Side-chain swaps in a minibinder against an ABC transporter ATP-binding protein

The target is a bacterial ABC transporter ATP-binding protein.

Target sequence: MLYLEAQGVHTWYDTSHILFDVSLEVHEGESVCLLGRNGAGKTTTLKTLMGLVPARSGAIRFNGTSLTGREPYEIARLGVGYVPDERLIFPDLTVRENLELGIKKGRASGPSWTVERVYEIFPVLIPLDRRLGGYLSGGEQQMLTIGRTLMGHPSLLLLDEPVEGVAPVVVQELTRQILKLKGMGLTILFAEQNMHFAQEVSDRAYVIEKGRIRFHGTMHELQANDEVKSKYLMI

Starting minibinder sequence: MIIEDGIVTFTHDGVTIVVSSIRDLYNQLRDAKEKLAKAKGKEAERTELIIEAFLYLLFKVINDGVPELL

Backbone model:
């Protein structure tokens, strides 16, 4: 079932035209990657879906509901969680306190996300429960940011470069943790540059370059497409 | 939203909240959630609006940046 749909989206950031006729689809329970180099329009695409940078034209639908023109907090309440590439944790709050600040829906019908449930996904956070956020490593901060977003009971998770700047052992941990979230039925859209990570966690890929979609297909089809990889991903 | 001398005054759906720090936001949101757990009727409805105002402000802090609270 089609869960998230963007049709012909154009987005400006300040006075610059950043997204050009961007169309993408994500089906329920699917993991999809939006691959591209820095500056290709990945973050602007996720922020546009989240209403943080409103689309100038085009249509966005989530689970049959139009997102176009809605305030970002309304979109969050519809079940869209956004994890920005900035690891904005609150350094003067503990890990537990950061998690407790998460945005929660008042009417979730499934199991509730609790701090304890987050710790089941990210067990490295358990001994850090009372650690101030400012003393966490970058990888720990990334796990905390994802955990805080989960506390809001999202059904669609938007992740902006979740493995950027983290050590390879942490990437392996995040891979397992994201696959576990997918196995729990979350629908996931990643913005990533790391092809290896994308191959491990994604069912399908879009390739974006200079604000335009250049490729769409299964991850297997992308792996077989040397032209797309060399021209737009430089690999 | 009004920001004066490090104090953030934020109004959402007719509810006004005043926050002096992220610690203050955390404490007030925690207290409101505890109050909601015990509340009924109109008190619960009012408390839910207060919680929503704090959550909306928190969302703006995380995604739009409110330097006074970072």
């Amino acid at each position: 079932m089609l869960y998230l749909e963007a049709q012909g989206v154009h987005t400006w950031y300040d006075t610059s035209h950043i997204l050009f006729d961007v169309s993408l689809e994500v089906h329920e329970g699917e993991s999809v990657c939006l691959l591209g180099r820095n500056g290709a329009g990945k973050t602007t695409t996720l922020k546009t879906l989240m209403g943080l940078v409103p689309a100038r034209s085009g249509a966005i639908r989530f689970n049959g509901t139009s997102l176009t023109g809605r305030e970002p907090y309304e979109i969050a309440r519809l079940g869209v969680g956004y994890v920005p590439d900035e690891r904005l944790i609150f350094p003067d709050l503990t890990v537990r306190e950061n998690l407790e600040l998460g945005i929660k829906k008042g009417r979730a019908s499934g199991p509730s996300w609790t701090v304890e449930r987050v710790y089941e996904i990210f067990p490295v956070l358990i001994p850090l429960d009372r650690r101030l956020g400012g003393y966490l490593s970058g990888g720990e901060q990334q796990m905390l940011t994802i955990g805080r977003t989960l506390m809001g009971h999202p059904s669609l998770l938007l992740l902006d470069e979740p493995v950027e700047g983290v050590a390879p052992v942490v990437v392996q941990e995040l891979t397992r943790q994201i696959l576990k979230l997918k196995g729990m039925g979350l629908t996931i859209l990643f913005a990533e540059q790391n092809m290896h990570f994308a191959q491990e966690v994604s069912d399908r890929a879009y390739v974006i370059e200079k604000g335009r979609i250049r490729f769409h297909g299964t991850m297997h089809e992308l792996q077989a497409n040397d032209e797309v990889k060399s021209k737009y991903l430089m690999i | 939203m009004i920001i004066e001398d490090g104090i953030v005054t934020f109004t959402h759906d007719g509810v006004t909240i005043v926050v002096s720090s992220i610690r203050d936001l955390y404490n007030q949101l925690r207290d409101a959630k505890e109050k909601l757990a015990k509340a009924k009727g109109k008190e619960a409805e009012r408390t839910e609006l207060i919680i929503e105002a704090f959550l909306y402000l928190l969302f703006k802090v995380i995604n739009d940046g409110v330097p006074e609270l970072l």

All structures and binding outcomes here are computer predictions, not laboratory measurements.

Trial 1 makes the swap Phe59Gln in the binder's second helix, where the phenyl ring lies against the target's Met50, Pro72, Tyr73 and Ala76. The swap is expected to hurt, so the starting design remains the incumbent, the best design so far and the basis of the next trial. Gln59 only grazes target Tyr73, Ala76 and Lys104, although binder Leu70 gains contact with target Phe90. A flexible, polar amide is probably a poor substitute for a broad ring on this largely nonpolar patch.

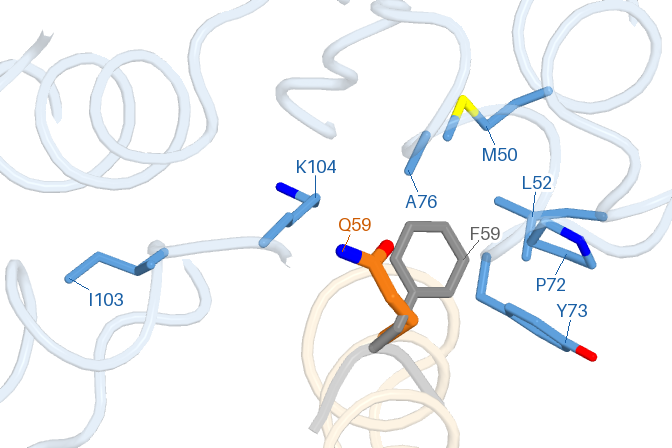
Phe59Gln, with the old side chain in gray, the new one in orange and target residues, including Met50, Pro72, Tyr73 and Ala76, in blue. The close-ups each come from a single predicted structure, whose polar contacts are dashed; the text goes by what most predictions agree on, which may be fewer bonds.

Trial 2 tries Val61Phe, also in the second helix, where valine rests on the target's Phe90. Predicted binding is essentially unchanged, and valine stays. The new ring meets the same Phe90, as does binder Val66 now. There appears to be room for a larger hydrophobic residue here, but little reward for it.

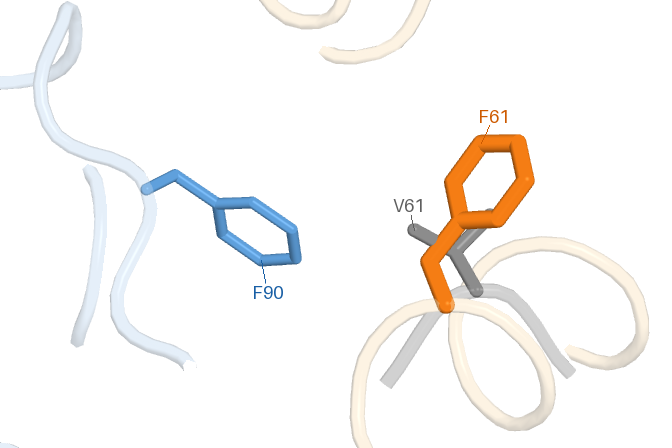
Val61Phe beside target Phe90.

Trial 3 moves to the first helix with Ile22Trp. The isoleucine sits against the target's Phe90, Leu93 and Leu101. The swap is expected to make little difference and is not kept. Tryptophan holds on to Phe90 but leaves both leucines, and its large surface may make up for their loss.

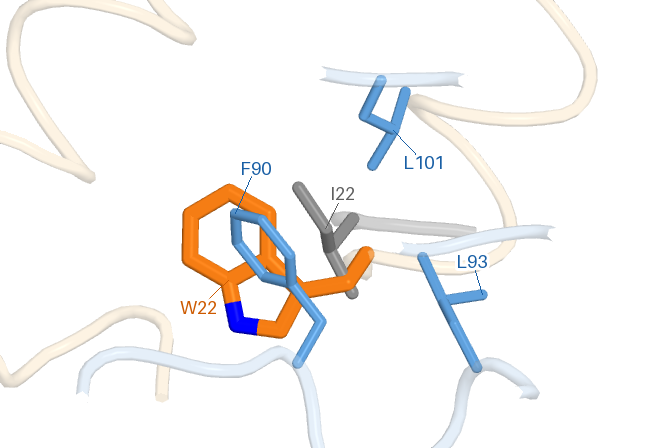
Ile22Trp with target Phe90, Leu93 and Leu101.

Trial 4 introduces Leu55Asn in the second helix, where leucine only brushes the target's Leu101, Ile103 and Lys104. This is predicted to stabilize the complex, and the variant becomes the incumbent. Asn55 settles against target Tyr73, and binder Leu70 picks up target Phe90. A hydrophobic side chain contributes most when it is well buried, so the leucine was probably doing little. A small amide may better suit this spot beside a tyrosine.

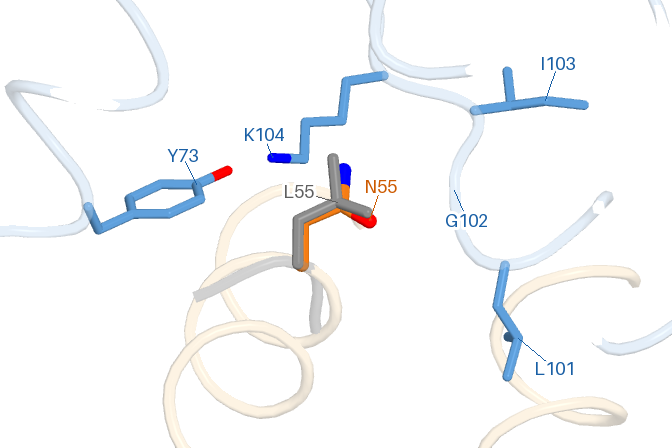
Leu55Asn among target Tyr73, Leu101, Ile103 and Lys104.

Trial 5 makes Leu25Phe in the first helix, at a residue just within reach of the target's Leu101. The swap is predicted to destabilize the complex and is dropped. Phe25 does press against Leu101, but binder Ile22 loses that same partner, and binder Arg23 comes off target Leu93. The bulkier ring seems to win its contact at its neighbors' expense.

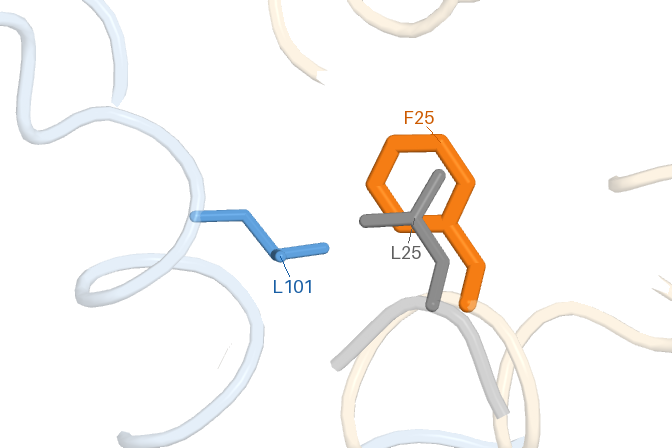
Leu25Phe next to target Leu101.

Trial 6 tests Tyr56Glu in the second helix, where the binder's tyrosine leans on the target's Tyr73. This is expected to hurt badly, and the incumbent stands. Glu56 forms a salt bridge with target Arg77, but Tyr73 loses its packing with binder positions 55 and 56, along with the hydrogen bond it has with binder Glu52 in the incumbent. The likely cost is this wider retreat from Tyr73, which the new charge pair does not repay.

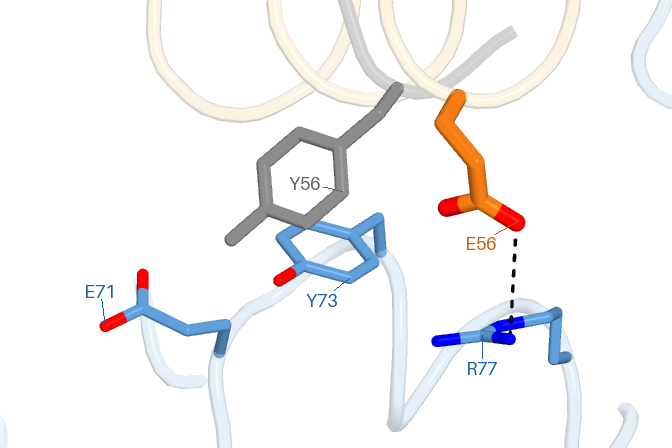
Tyr56Glu with target Glu71, Tyr73 and Arg77.

Trial 7 makes Arg23Asn in the first helix. On the target, this arginine hydrogen-bonds to the backbone of Asp92, lies along Leu93 and forms a salt bridge with Glu97. The swap is predicted to destabilize the complex greatly and is discarded. The binder is modelled in a different pose, with Asn23 against target Tyr13 and hydrogen-bonded to both Tyr13 and Asp14. Asparagine has neither the reach nor the charge of arginine, which probably helps fix the binder in its original place.

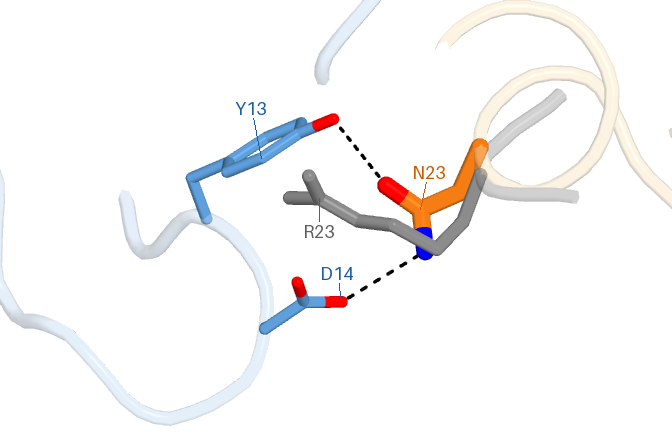
Arg23Asn near target Tyr13 and Asp14, with the old binder laid onto the new pose.

Trial 8 combines two swaps, Arg23His/Leu69Ile. Arg23 again starts out engaged with the target's Asp92, Leu93 and Glu97, while Leu69, in the binder's tail, skims target Phe90. The pair is expected to hurt severely, and neither swap is kept. The variant cannot be placed reliably on the target, so there are no new contacts to interpret. Replacing arginine with a shorter, mostly neutral histidine is a plausible cause given trial 7, but the two effects are not separated.

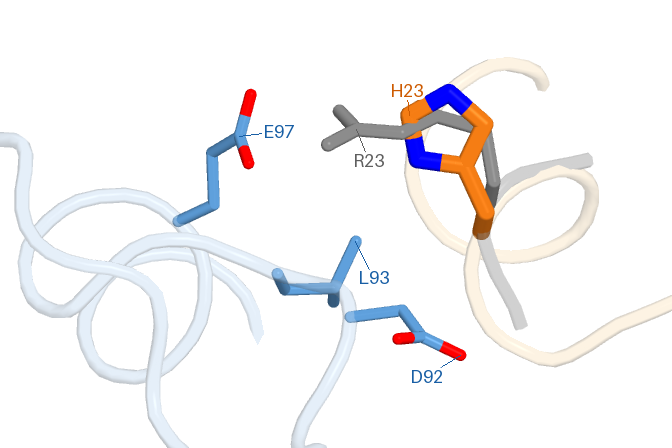
Arg23His with target Asp92, Leu93 and Glu97, the variant laid onto the earlier design's pose.

Trial 9 tries Ile22Leu, exchanging the residue on the target's Phe90, Leu93 and Leu101 for its isomer. The swap is predicted to destabilize the complex, so isoleucine stays. Leu22 retains only Phe90, and binder Leu70 slips off that ring. Tryptophan gave up the same target leucines without a predicted penalty, so the contacts at position 22 do not by themselves explain this result.

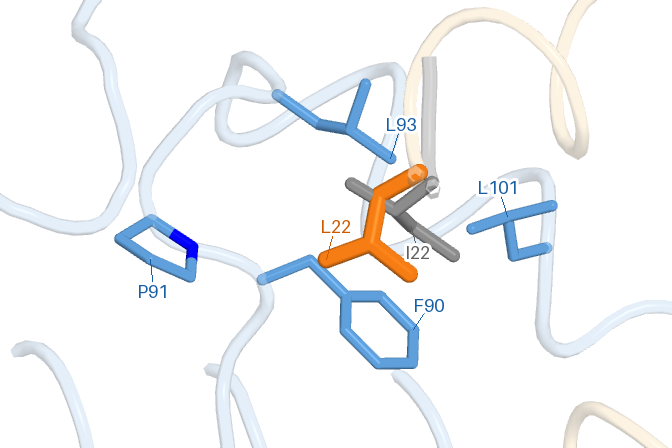
Ile22Leu with target Phe90, Pro91, Leu93 and Leu101.

Trial 10 places Ile22Pro at the same hydrophobic cluster. The predicted effect is neutral, and the incumbent is retained. Proline touches target Phe90 and Leu93, and contacts shift elsewhere. Binder Leu25 reaches target Phe90, binder Tyr56 reaches target Glu71, and the hydrogen bond to target Tyr73 passes from binder Glu52 to Asn55. Meanwhile binder Phe59 leaves target Met50 and Pro72. These gains and losses may roughly cancel.

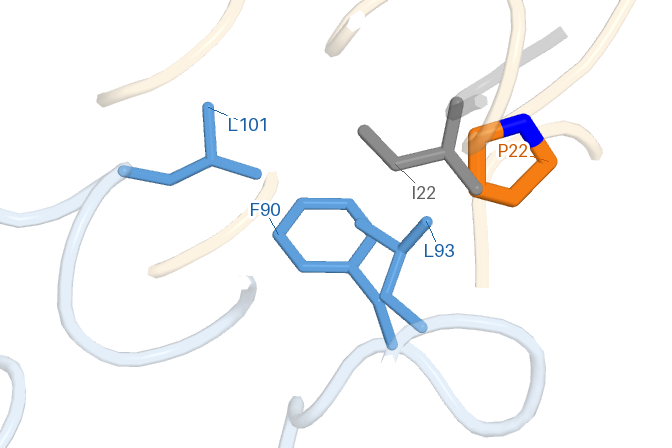
Ile22Pro with target Phe90, Leu93 and Leu101.

Trial 11 changes both helices with Tyr26Ala/Ile62Gln. Tyr26 covers the target's Leu93, Glu97 and Leu101 and hydrogen-bonds to its Glu100, while Ile62 lies against target Phe90 and Arg148. The pair is predicted to destabilize the complex strongly and is rejected. Ala26 reaches only Leu101, whereas Gln62 keeps both partners. The missing ring and hydroxyl are the visible loss, but putting a polar amide against Phe90 could also be costly, and this trial cannot apportion the blame.

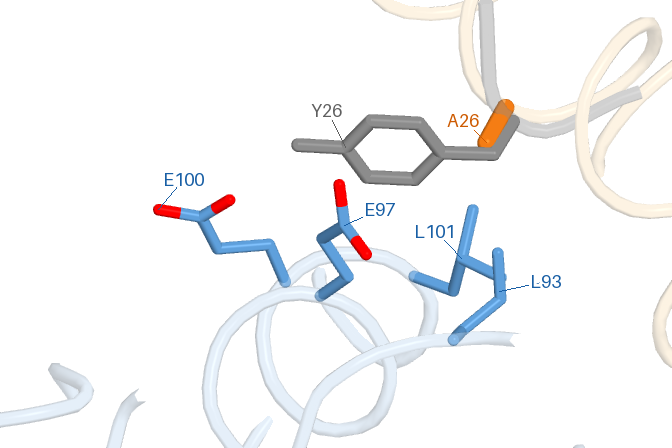
Tyr26Ala with target Leu93, Glu97, Glu100 and Leu101.

Trial 12 makes Asn55Gln, lengthening the amide side chain that rests on the target's Tyr73. It is expected neither to help nor to hurt, and asparagine stays. Gln55 turns to target Lys104 and hydrogen-bonds to the backbone of target Ile103, while binder Glu52 loses its hydrogen bond to Tyr73. This looks like an even trade at a position that offers polar residues more than one partner.

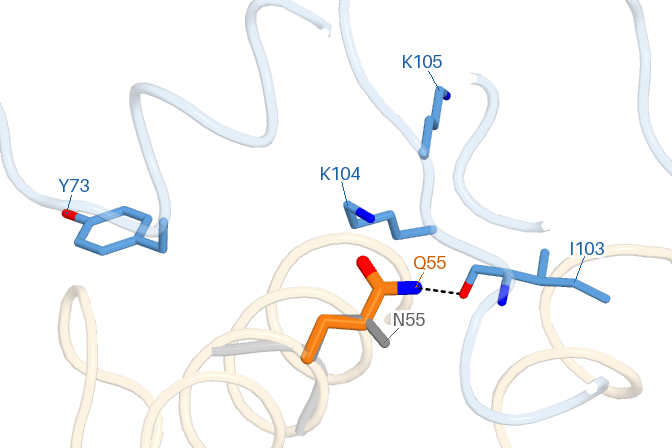
Asn55Gln with target Tyr73, Ile103, Lys104 and Lys105.

Trial 13 tests Tyr56Ser on the binder ring that meets the target's Tyr73. The swap is expected to hurt and is set aside. Serine still touches Tyr73, so no partner is lost. It presumably covers much less of that ring than tyrosine does, a reminder that contacts with the same residue can differ in value.

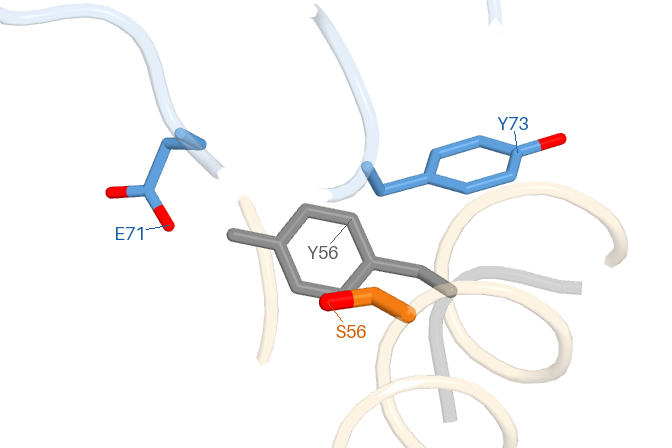
Tyr56Ser beside target Glu71 and Tyr73.

Trial 14 makes Lys33Ala/Asp64Glu. Lys33, in the first helix, hydrogen-bonds to the backbone of the target's Ile103, and Asp64, in the second, has only glancing contact with target Leu52. Together the swaps are expected to help, and both enter the new incumbent. Ala33 gives up the hydrogen bond and just grazes target Lys105, while Glu64 now rests against Leu52. The extra methylene of glutamate may improve packing, and an exposed bond from a flexible lysine may have been worth little. Neither swap is tested alone, so the credit belongs to the pair.

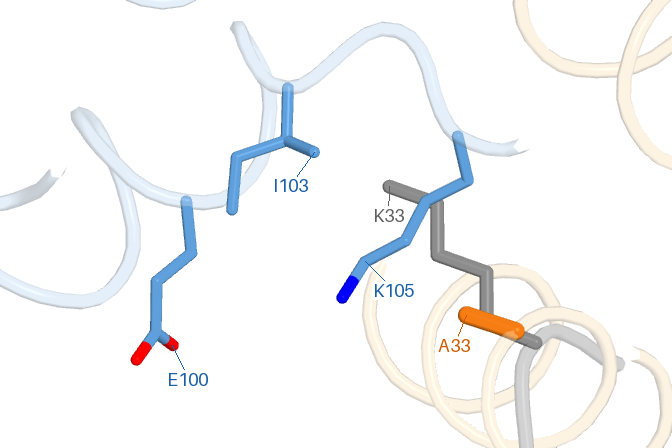
Lys33Ala with target Glu100, Ile103 and Lys105.

Trial 15 tries Tyr56Leu/Val61Ser, at second-helix residues that lie on the target's Tyr73 and Phe90, respectively. The combination is predicted to destabilize the complex, leaving the incumbent in place. Leu56 still meets Tyr73, but Ser61 scarcely reaches Phe90. Poorer coverage of either target ring, or of both, could account for the result.

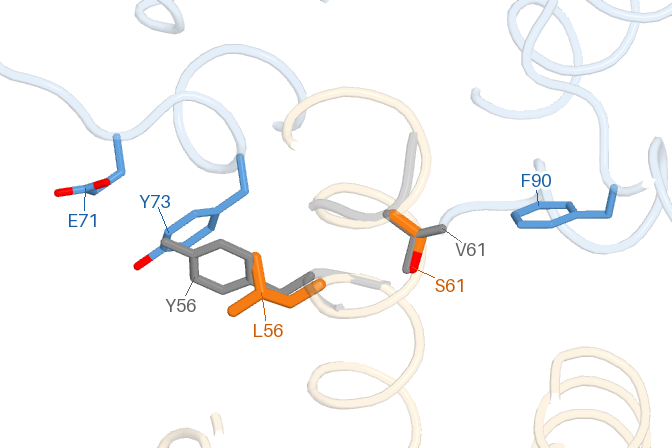
Tyr56Leu/Val61Ser with target Glu71, Tyr73 and Phe90.

Trial 16 makes Glu52Asp in the second helix. In the incumbent, this glutamate hydrogen-bonds to the target's Tyr73, lies against its Arg77 and forms a salt bridge with its Arg107. Predicted binding holds about level, and glutamate stays. Asp52 keeps the hydrogen bond, nestles against Tyr73 and pairs with Arg77 instead. Elsewhere, binder Glu48 gains target Lys105 and binder Ile62 loses target Arg148. With two arginines nearby, an acid of either length can apparently find a partner.

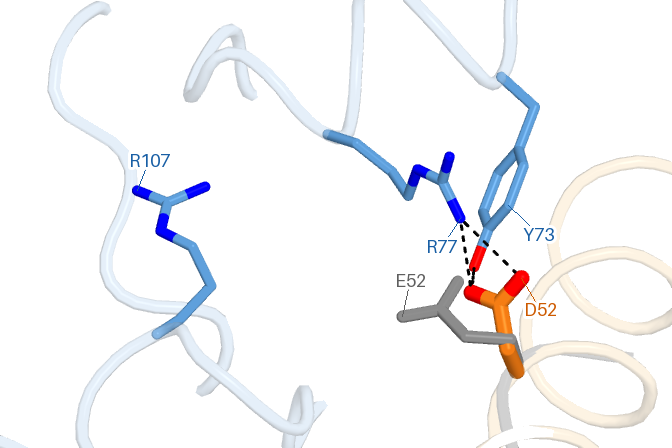
Glu52Asp with target Tyr73, Arg77 and Arg107.

Trial 17 introduces Asn55Glu/Tyr56Glu at neighboring residues that both rest on the target's Tyr73. The pair is predicted to leave stability about the same and is not adopted. Glu55 forms a salt bridge with target Arg77, touches target Lys104 and hydrogen-bonds to the backbone of target Lys105. Glu56 stays on Tyr73, although binder Glu52 loses its hydrogen bond there. The contrast with trial 6, where Tyr56Glu alone carries a large predicted penalty, suggests that Glu55 takes up Arg77 and leaves Glu56 free to remain on Tyr73. The incumbent has also changed between those trials, so this reading is tentative.

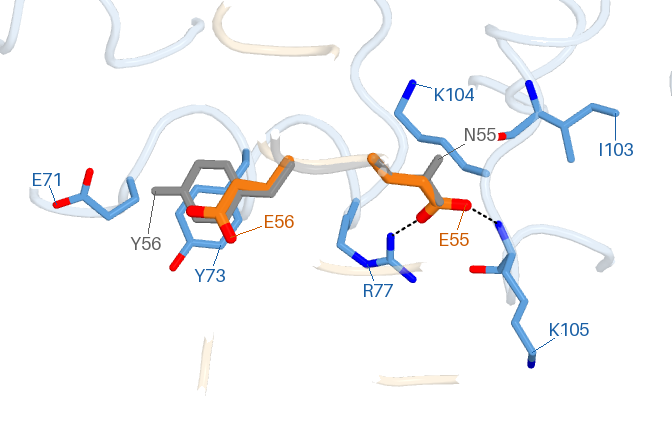
Asn55Glu/Tyr56Glu with target residues including Tyr73, Arg77, Lys104 and Lys105.

The best design overall is the incumbent from trial 14, which carries Lys33Ala/Leu55Asn/Asp64Glu. It is predicted to bind far better than the starting design, and its interface is modelled with confidence.

Final minibinder sequence: MIIEDGIVTFTHDGVTIVVSSIRDLYNQLRDAAEKLAKAKGKEAERTELIIEAFNYLLFKVINEGVPELL

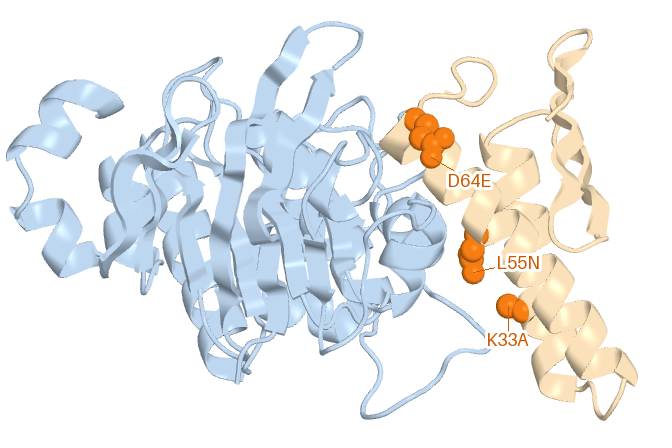
The whole final complex, with the target in pale blue, the binder in pale orange and the side chains of Lys33Ala/Leu55Asn/Asp64Glu as orange spheres.

Against this target, the predictions favor a binder that covers two largely nonpolar patches and is held in register by polar contacts. At the target's Phe90, Leu93 and Leu101, they favor hydrophobic packing from binder Ile22, Leu58, Val61 and Ile62, flanked by a long, positive Arg23 reaching target Asp92 and Glu97 and an aromatic Tyr26 bonding to target Glu100. The evidence is strongest for Arg23, since Tyr26 and Ile62 are changed only together and Leu58 is never varied. At the patch around the target's Tyr73, they favor aromatic rings at binder positions 56 and 59, an amide in preference to leucine at 55, and an acid at 52 facing target Arg77 or Arg107. Binder Ala33 and Glu64 are favored as a pair.

The predictions argue against short, neutral replacements for binder Arg23, glutamine in place of Phe59, and the combinations Tyr26Ala/Ile62Gln and Tyr56Leu/Val61Ser. They also disfavor phenylalanine at binder position 25, leucine at 22, and serine or an unaccompanied glutamate at 56. Larger aromatic residues at 22 or 61 are tolerated, but bring no predicted gain.